The starting design is a 90-residue minibinder that lays two helices across its target, an RNA-binding S4 domain-containing protein from Sphingomonas.

Target: MADTTLRLDQFLCFARFARTRSIAQALIGEGHIRLDGRAIHKSSAQVKVGSVLGLPVGGQVRVVRVEAIPDRRGPAPEAQACYRDLV

Starting design: NKEEEENKRFLRNLGISQQIAVADVLLLKEKLKKSDSEEVREVYKTFKREAEKDFKEAKREIKKYMELGYKEEAEKQEKVIKEAYRKMNQ

Backbone model:
Amino acid sequence: MADTTLRLDQFLCFARFARTRSIAQALIGEGHIRLDGRAIHKSSAQVKVGSVLGLPVGGQVRVVRVEAIPDRRGPAPEAQACYRDLV
Amino acid sequence: NKEEEENKRFLRNLGISQQIAVADVLLLKEKLKKSDSEEVREVYKTFKREAEKDFKEAKREIKKYMELGYKEEAEKQEKVIKEAYRKMNQ
């Protein structure tokens, strides 16, 4: 059973929702990211396979389910394989 | 005043956060109208429940900031969160 988790700020960066970890931390700090429906203010919140994120990006909100935990910020196809849009 | 700016920013962020929470819920609701998905229905219920909890907490925070002397901004944000909440429950 895979127990792997990753900090929310690292996940946002590695999955290419934020260009840098600092940008991810700022987004989280404003409370605009939802993790399993809850507004999250802690950059260290843990993300796992099955987590659902509400992401206010690109002038819209996205709701994605985490499919895999990335171990680096790789190319876009690698990042896109780590999540699935639900809407 | 730096503290005043931070408190007003906190209040504005309560309003923005509620609007985003409701936007997530409305997107999930619209998806359910187009396709019958148990996965999406469970996520919708979870996100809606959490948005309702956030609304109650935001109202408590707004009352606190009114008492601290931020009445004008707090009233502005109260209108914002009530409007968002109403849209979610239509």
């Amino acid at each position: 059973m895979a127990d792997t988790t990753l900090r929310l700020d690292q996940f946002l960066c590695f999955a290419r929702f934020a260009r840098t970890r600092s940008i991810a931390q700022a987004l989280i700090g404003e409370g605009h990211i939802r993790l399993d429906g809850r507004a999250i203010h802690k950059s260290s919140a843990q993300v796992k396979v099955g987590s659902v994120l509400g992401l206010p990006v690109g002038g819209q909100v996205r709701v994605v389910r985490v499919e895999a935990i990335p171990d680096r910020r790789g190319p876009a196809p690698e990042a896109q394989a780590c999540y699935r849009d639900l809407v | 005043n730096k503290e005043e700016e931070e408190n007003k920013r906190f209040l504005r962020n309560l309003g923005i956060s509620q609007q985003i929470a409701v936007a997530d819920v409305l997107l999930l609701k619209e998806k359910l109208k187009k396709s019958d998905s148990e996965e999406v229905r469970e996520v919708y219920k979870t996100f809606k429940r959490e948005a309702e909890k956030d609304f109650k907490e935001a109202k408590r925070e707004i009352k606190k900031y009114m008492e601290l002397g931020y009445k004008e901004e707090a009233e502005k944000q109260e209108k914002v969160i009530k409007e968002a909440y109403r849209k979610m429950n239509q």

On the binder's first helix, I16, I20, A23, D24, L27, L28 and K31 rest along a stretch of the target formed by H32, P56, V61, V63 and V87, while S17 hydrogen-bonds to target G31 and R34. On the second helix, V43 and F47 meet target V52 and its surroundings. Three acidic residues on that helix form salt bridges with target arginines: E39 with R65 and R84, E50 with R38, and D54 with R34.

All structures and binding changes described here come from computation, not experiment. Each variant is made from the best design so far, called the reference, and compared with it. Mutations are always in the binder.

What happens when I16L, V43Y and E50Q are made together?

Result: The combination is computed to be strongly unfavorable. L16 still touches target H32, and Y43 stays against target V52 and L86 while adding a hydrogen bond to R65. Neutral Q50 remains beside target G37 and R38 without the salt bridge. Binder L28 and E39 also lose packing against target V63 and R65, respectively. No single mutation can be assigned the loss.

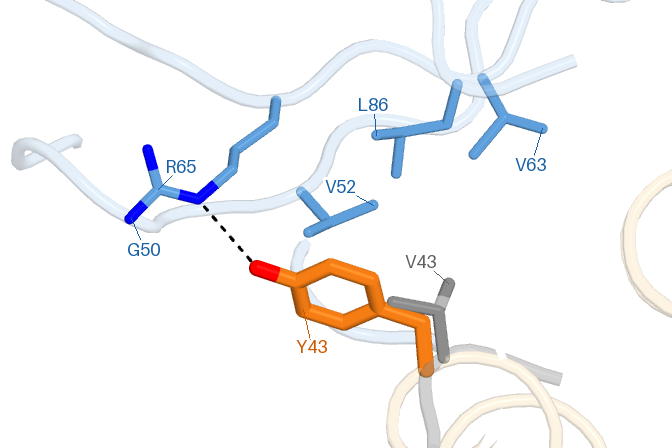
V43Y near target V52, R65 and L86, with the old side chain gray, the new one orange and target residues blue. Only one of the repeated predictions is pictured each time, with dashes for its possible hydrogen bonds; a bond that most other predictions lack is treated as absent in the text.

What does D54V do on its own?

Result: It is computed to be strongly unfavorable. Valine cannot replace the second helix's salt bridge to target R34 and finds no lasting contact. Binder S17 also loses a hydrogen bond to R34, and L28 leaves target V63, although F47 now reaches it. The aspartate plausibly both offsets the arginine's charge and positions it for S17.

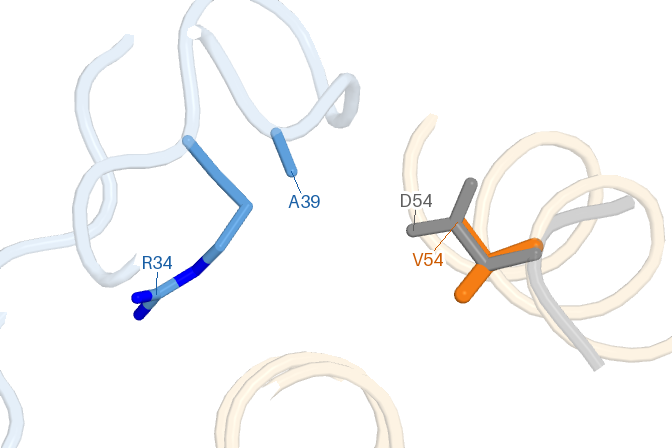
D54V with target R34 and A39.

How does R9K, early in the first helix, compare?

Result: The computed effect is neutral. Both side chains are positive and neither holds a contact with the target, so the reference stays.

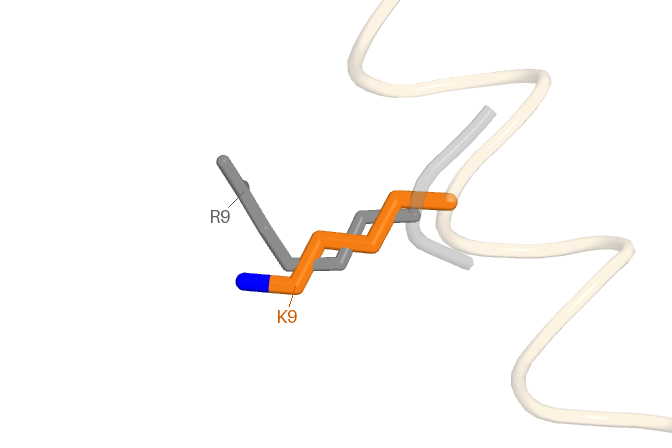
R9K, with no target residue near enough to draw.

What follows from combining L27F, E39M and D54N?

Result: This variant is computed to be strongly unfavorable. F27 keeps the leucine's partners, target V61 and V87. M39 lies against target R65 and L86 but cannot form salt bridges, and N54 lets go of R34. Binder D24 pairs with R34 instead, while S17 loses its hydrogen bonds there and K31 leaves target V87. Removing both acids is a likely cost, though the phenylalanine's share is unknown.

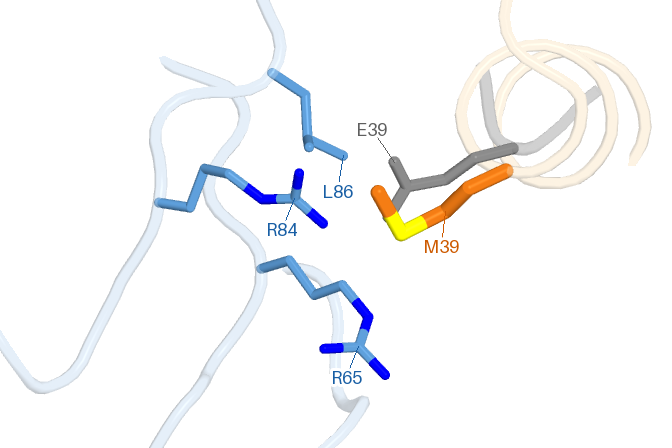
E39M with target R65, R84 and L86.

What is the effect of Y65H in the second helix?

Result: Predicted binding is essentially unchanged. Neither ring makes steady contact with the target, and the reference keeps its tyrosine.

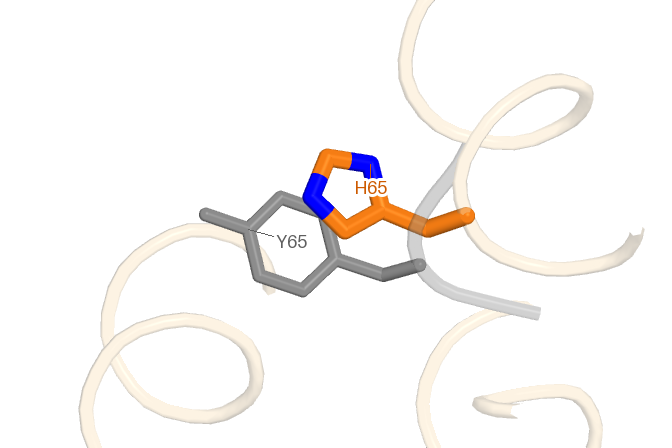
Y65H, with no target residue within drawing range.

How do E39Y, F47Y and D54N fare together?

Result: The set is computed to be strongly unfavorable. Y39 hydrogen-bonds to target R65 and touches L86, while Y47 keeps the phenylalanine's packing and adds a hydrogen bond to the backbone of target V52. However, the salt bridges from position 39 are gone, and N54 only grazes target R34. The new hydrogen bonds apparently do not make up for the lost charge pairs.

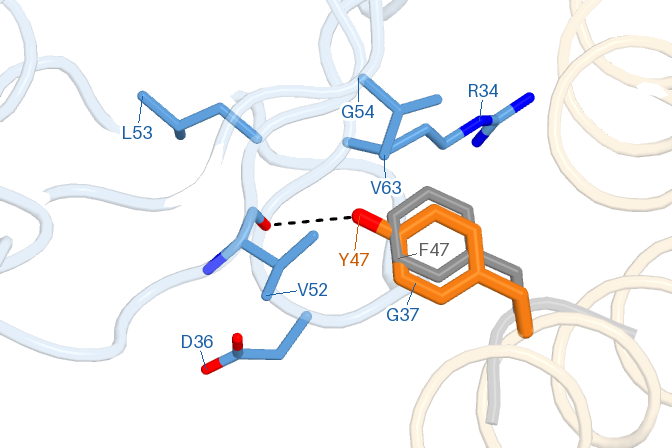
F47Y among target residues including D36, G37 and V52.

What about L28Q, E39D and E50I?

Result: Together they are computed to be strongly unfavorable, and the variant has no reliable modelled placement on the target. The mutations make a side chain polar where it met target V63 and V87, shorten the acid reaching R65 and R84, and remove the charge facing R38. Any of these could matter.

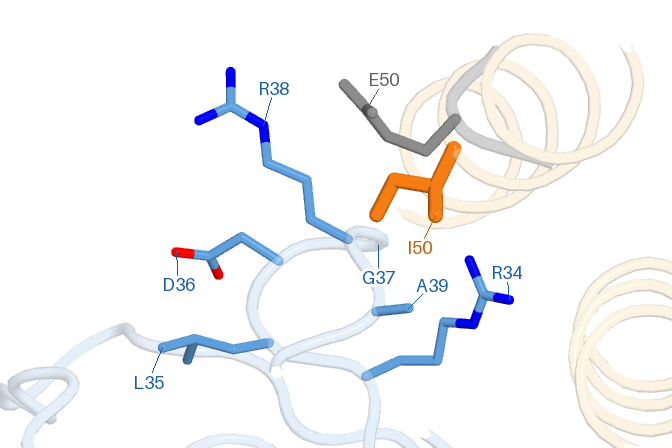
E50I near target G37 and R38, with the variant overlaid on the reference's pose.

What does I20N do in the middle of the first helix?

Result: This mutation is computed to be favorable, and the variant becomes the reference. Isoleucine lay against target H32 and P56, whereas asparagine touches V61. Binder N13 now meets target H32 and F47 reaches V63, while S17 loses its backbone hydrogen bond to R34. A small shift in seating may be responsible, but the contacts do not clearly explain the gain.

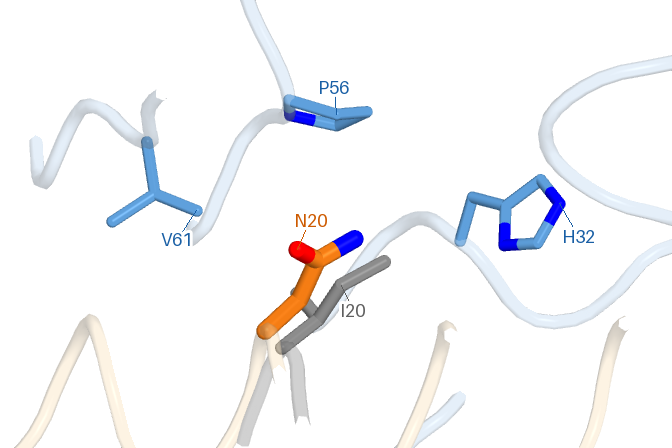
I20N with target H32, P56 and V61.

With N20 in place, what do R9K, F47W and D54S do?

Result: The trio is computed to be unfavorable. K9 gains a salt bridge to target E30, and the larger W47 ring extends its contacts to target R34, L53 and G54. S54 gives up the salt bridge to R34. That loss may contribute, but the three effects cannot be separated here.

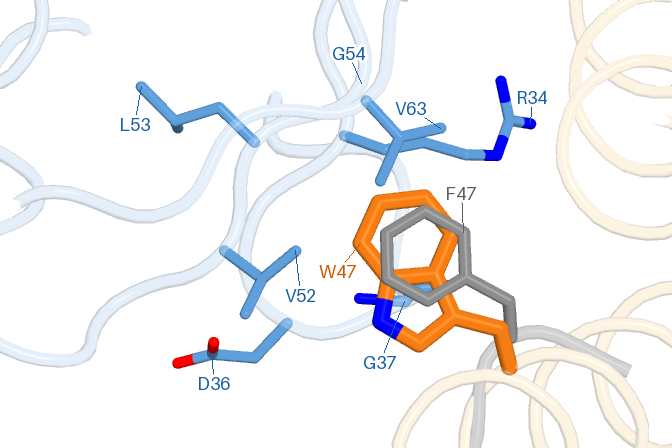
F47W among target residues including R34, V52, L53 and G54.

How does R9K alone behave in this reference?

Result: It is computed to be neutral. Lysine reaches target E30, where arginine had no steady partner, yet the new salt bridge brings no evident benefit. An exposed charge pair at the rim may gain little over contact with water. R9 stays.

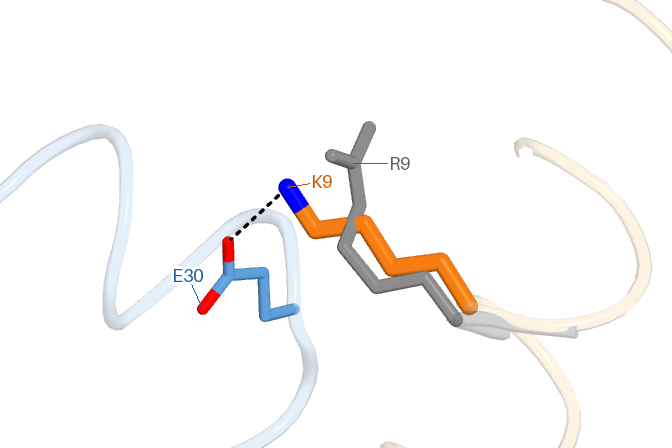
R9K with target E30.

What comes of D24Y, L28Y and E39I?

Result: The outcome is computed to be strongly unfavorable, with no dependable bound arrangement. Bulky rings replace side chains that met target V61, V63 and V87, and isoleucine removes the charge facing R65 and R84. Crowding and lost salt bridges are both possible causes.

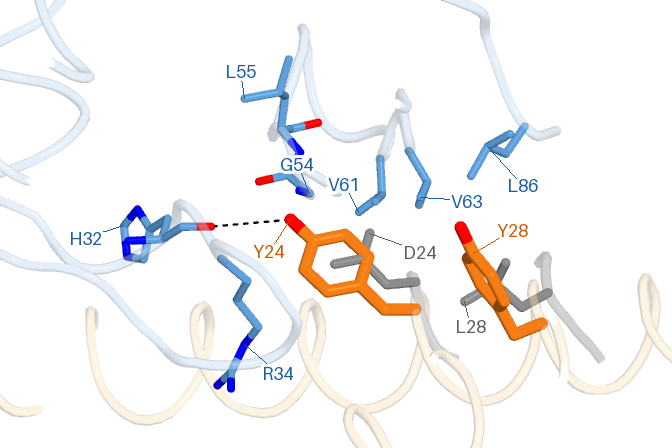
D24Y and L28Y near target residues including V61, V63 and L86.

What does F47W do by itself?

Result: Tryptophan is computed to be strongly unfavorable. It again spreads onto target R34, L53 and G54, but the first helix loses contacts: N13 with target H32, S17 with G31, and N20 with V61. The larger ring may disturb how the binder sits, so touching more of the target need not help. Why the loss was milder alongside R9K and D54S is unclear.

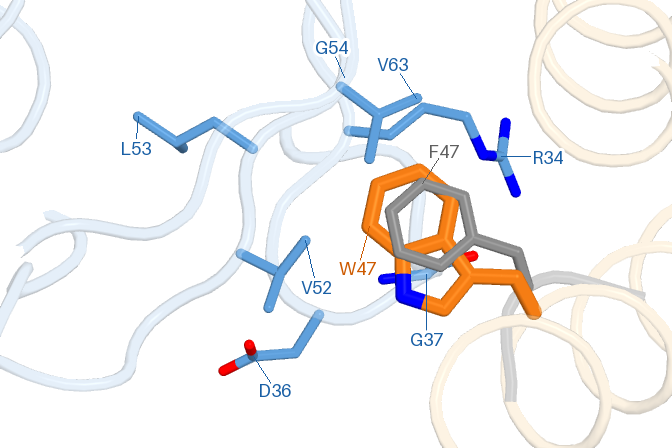
F47W with target residues including R34, G37, V52 and V63.

How does the design respond to A21N, L27I and E50D?

Result: These mutations are computed to be strongly unfavorable, leaving the binder's position uncertain. In the reference, A21 sits against target R34, L27 against V61 and V87, and E50 against G37 and R38. Added bulk, altered branching or shorter reach could each spoil the fit.

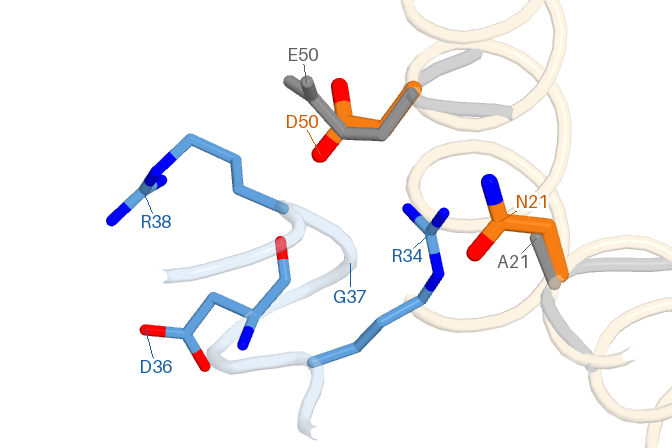
E50D and A21N near target R34, G37 and R38, with the variant overlaid on the reference's pose.

What if A21Y, K31Q and E39K are combined?

Result: This too is computed to be strongly unfavorable, and no trustworthy complex emerges. Tyrosine adds bulk beside target R34, and glutamine replaces the lysine resting on V87. Lysine at position 39 would face target R65 and R84 with a like charge, making repulsion a reasonable but unproven explanation.

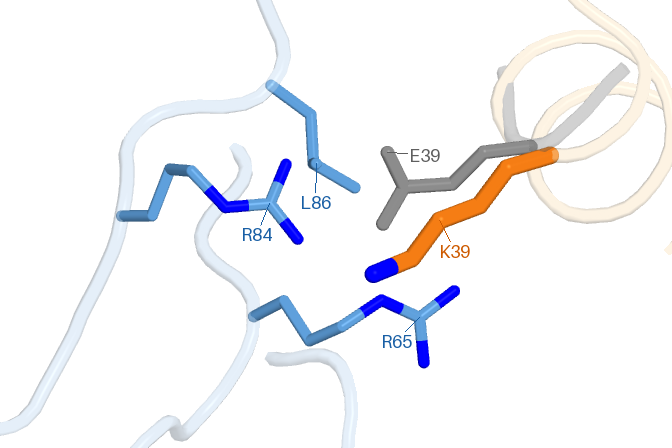
E39K near target R65, R84 and L86, with the variant overlaid on the reference's pose.

What do D24S, K48F and E50Q do together?

Result: The computed effect is about neutral, so none is kept. S24 only brushes target V61 and V63, and position 48 has no steady partner before or after. Binder S17 regains its backbone hydrogen bond to target R34. Q50 lies against target G37 and R38 just as E50 does in this reference, where the salt bridge is already absent. Its charge therefore seems dispensable here.

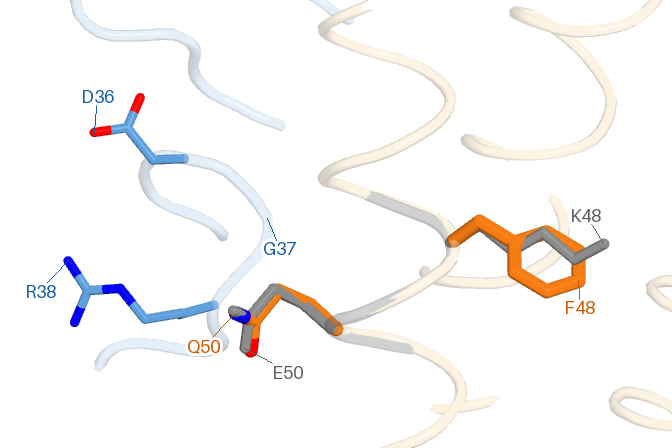
E50Q and K48F, with target D36, G37 and R38.

What is the effect of K33E in the first helix?

Result: The charge reversal is computed to make no real difference. Neither side chain engages the target, and K33 stays.

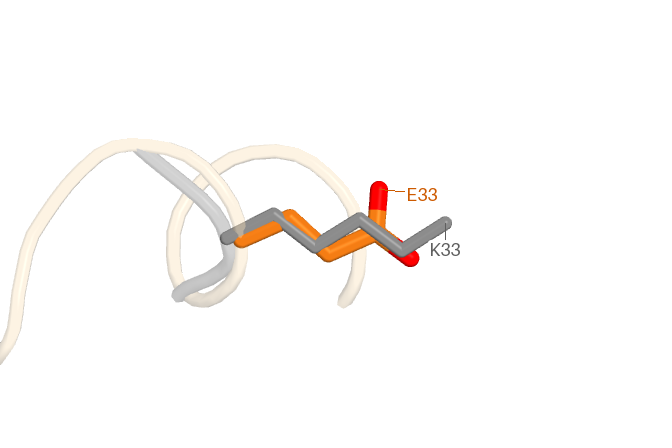
K33E, with no target residue close enough to show.

How does Q18Y, also in the first helix, fare?

Result: Predicted binding stays about level. Glutamine only skims target R34, and tyrosine finds no stable contact. Binder E39 picks up target L86 to no evident advantage, and the reference is unchanged.

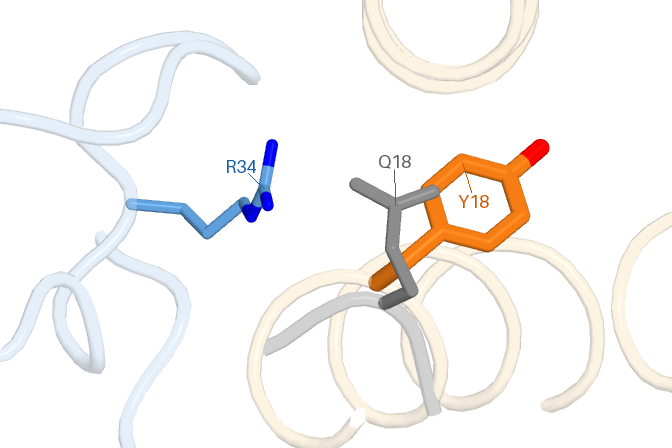
Q18Y with target R34.

What happens with N20I, D24S and D36G?

Result: The combination is computed to be favorable and becomes the reference. The restored I20 spans target H32, P56 and V61, while the smaller S24 lightly touches G54, V61 and V63. Binder position 36 lies in a loop and has no steady target contact either way. S17 recovers its backbone hydrogen bond to target R34, although N13 and F47 lose packing against target H32 and V63, respectively.

Removing an acid beside the valines may suit that nonpolar patch, and glycine may ease the loop's turn. Neither is tested alone, however, and D24S brought no gain with its earlier companions.

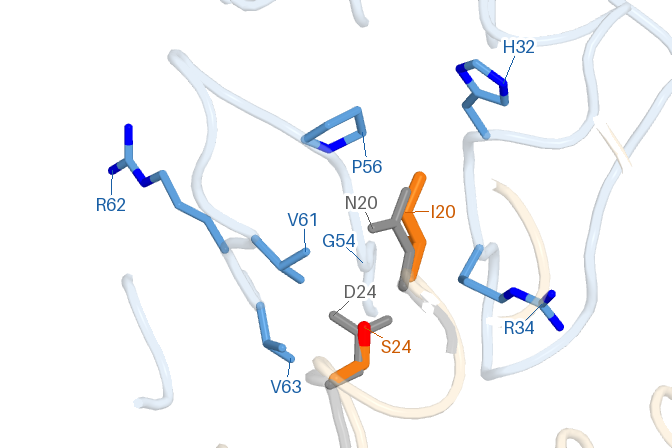
N20I and D24S near target residues including H32, P56, V61 and V63.

What do E39R, T46E and D54P do to this reference?

Result: They are computed to be strongly unfavorable. R39 brings positive charge close to target R65 and R84, replacing salt bridges with likely repulsion. E46, like the threonine, has only slight contact with target D36. P54 loses the salt bridge to target R34 and may also distort the helix.

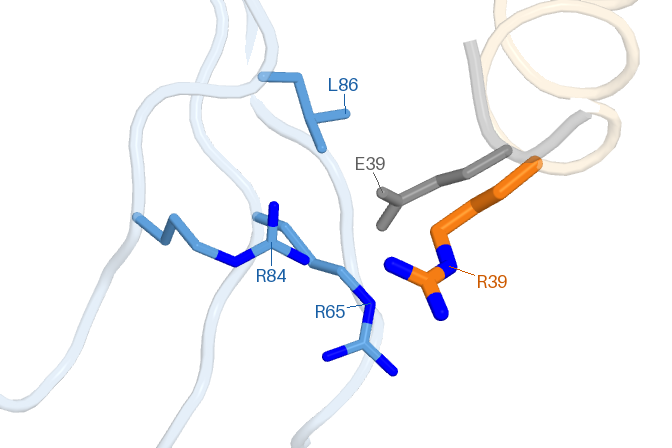
E39R with target R65, R84 and L86.

The best design overall is the one made with N20I, D24S and D36G. Because position 20 has returned to isoleucine, it differs from the start only by D24S and D36G. It is predicted to bind better than the start, with a confidently modelled interface.

Final design: NKEEEENKRFLRNLGISQQIAVASVLLLKEKLKKSGSEEVREVYKTFKREAEKDFKEAKREIKKYMELGYKEEAEKQEKVIKEAYRKMNQ

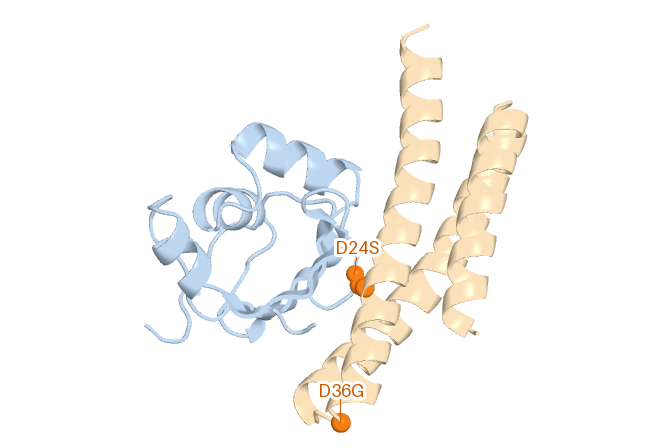
The whole final complex, with the target pale blue, the binder pale orange and side chains that differ from the start as orange spheres.

For this target, the predictions favor acidic side chains at binder position 54, facing target R34, and position 39, facing R65 and R84. The evidence is most direct for D54. Every variant that replaces E39 also fares worse, though each carries other mutations. Binder S17 supports this polar network through hydrogen bonds to target G31 and R34.

The favored packing uses moderately sized nonpolar residues: binder I16 and I20 on target H32, A23, L27 and L28 along the V61, V63 and V87 patch, and V43 and F47 around V52. Of these, only positions 20 and 47 are tested singly. Position 20 accepts asparagine or isoleucine depending on context, while phenylalanine is preferred to tryptophan at 47. Small side chains at 21 and 24 fit the best model, and the tested changes at 9, 18, 33 and 65 matter little.

The predictions argue against removing the acids at 39 and 54, placing positive charge opposite the target's arginines, or enlarging interface side chains merely to add contacts.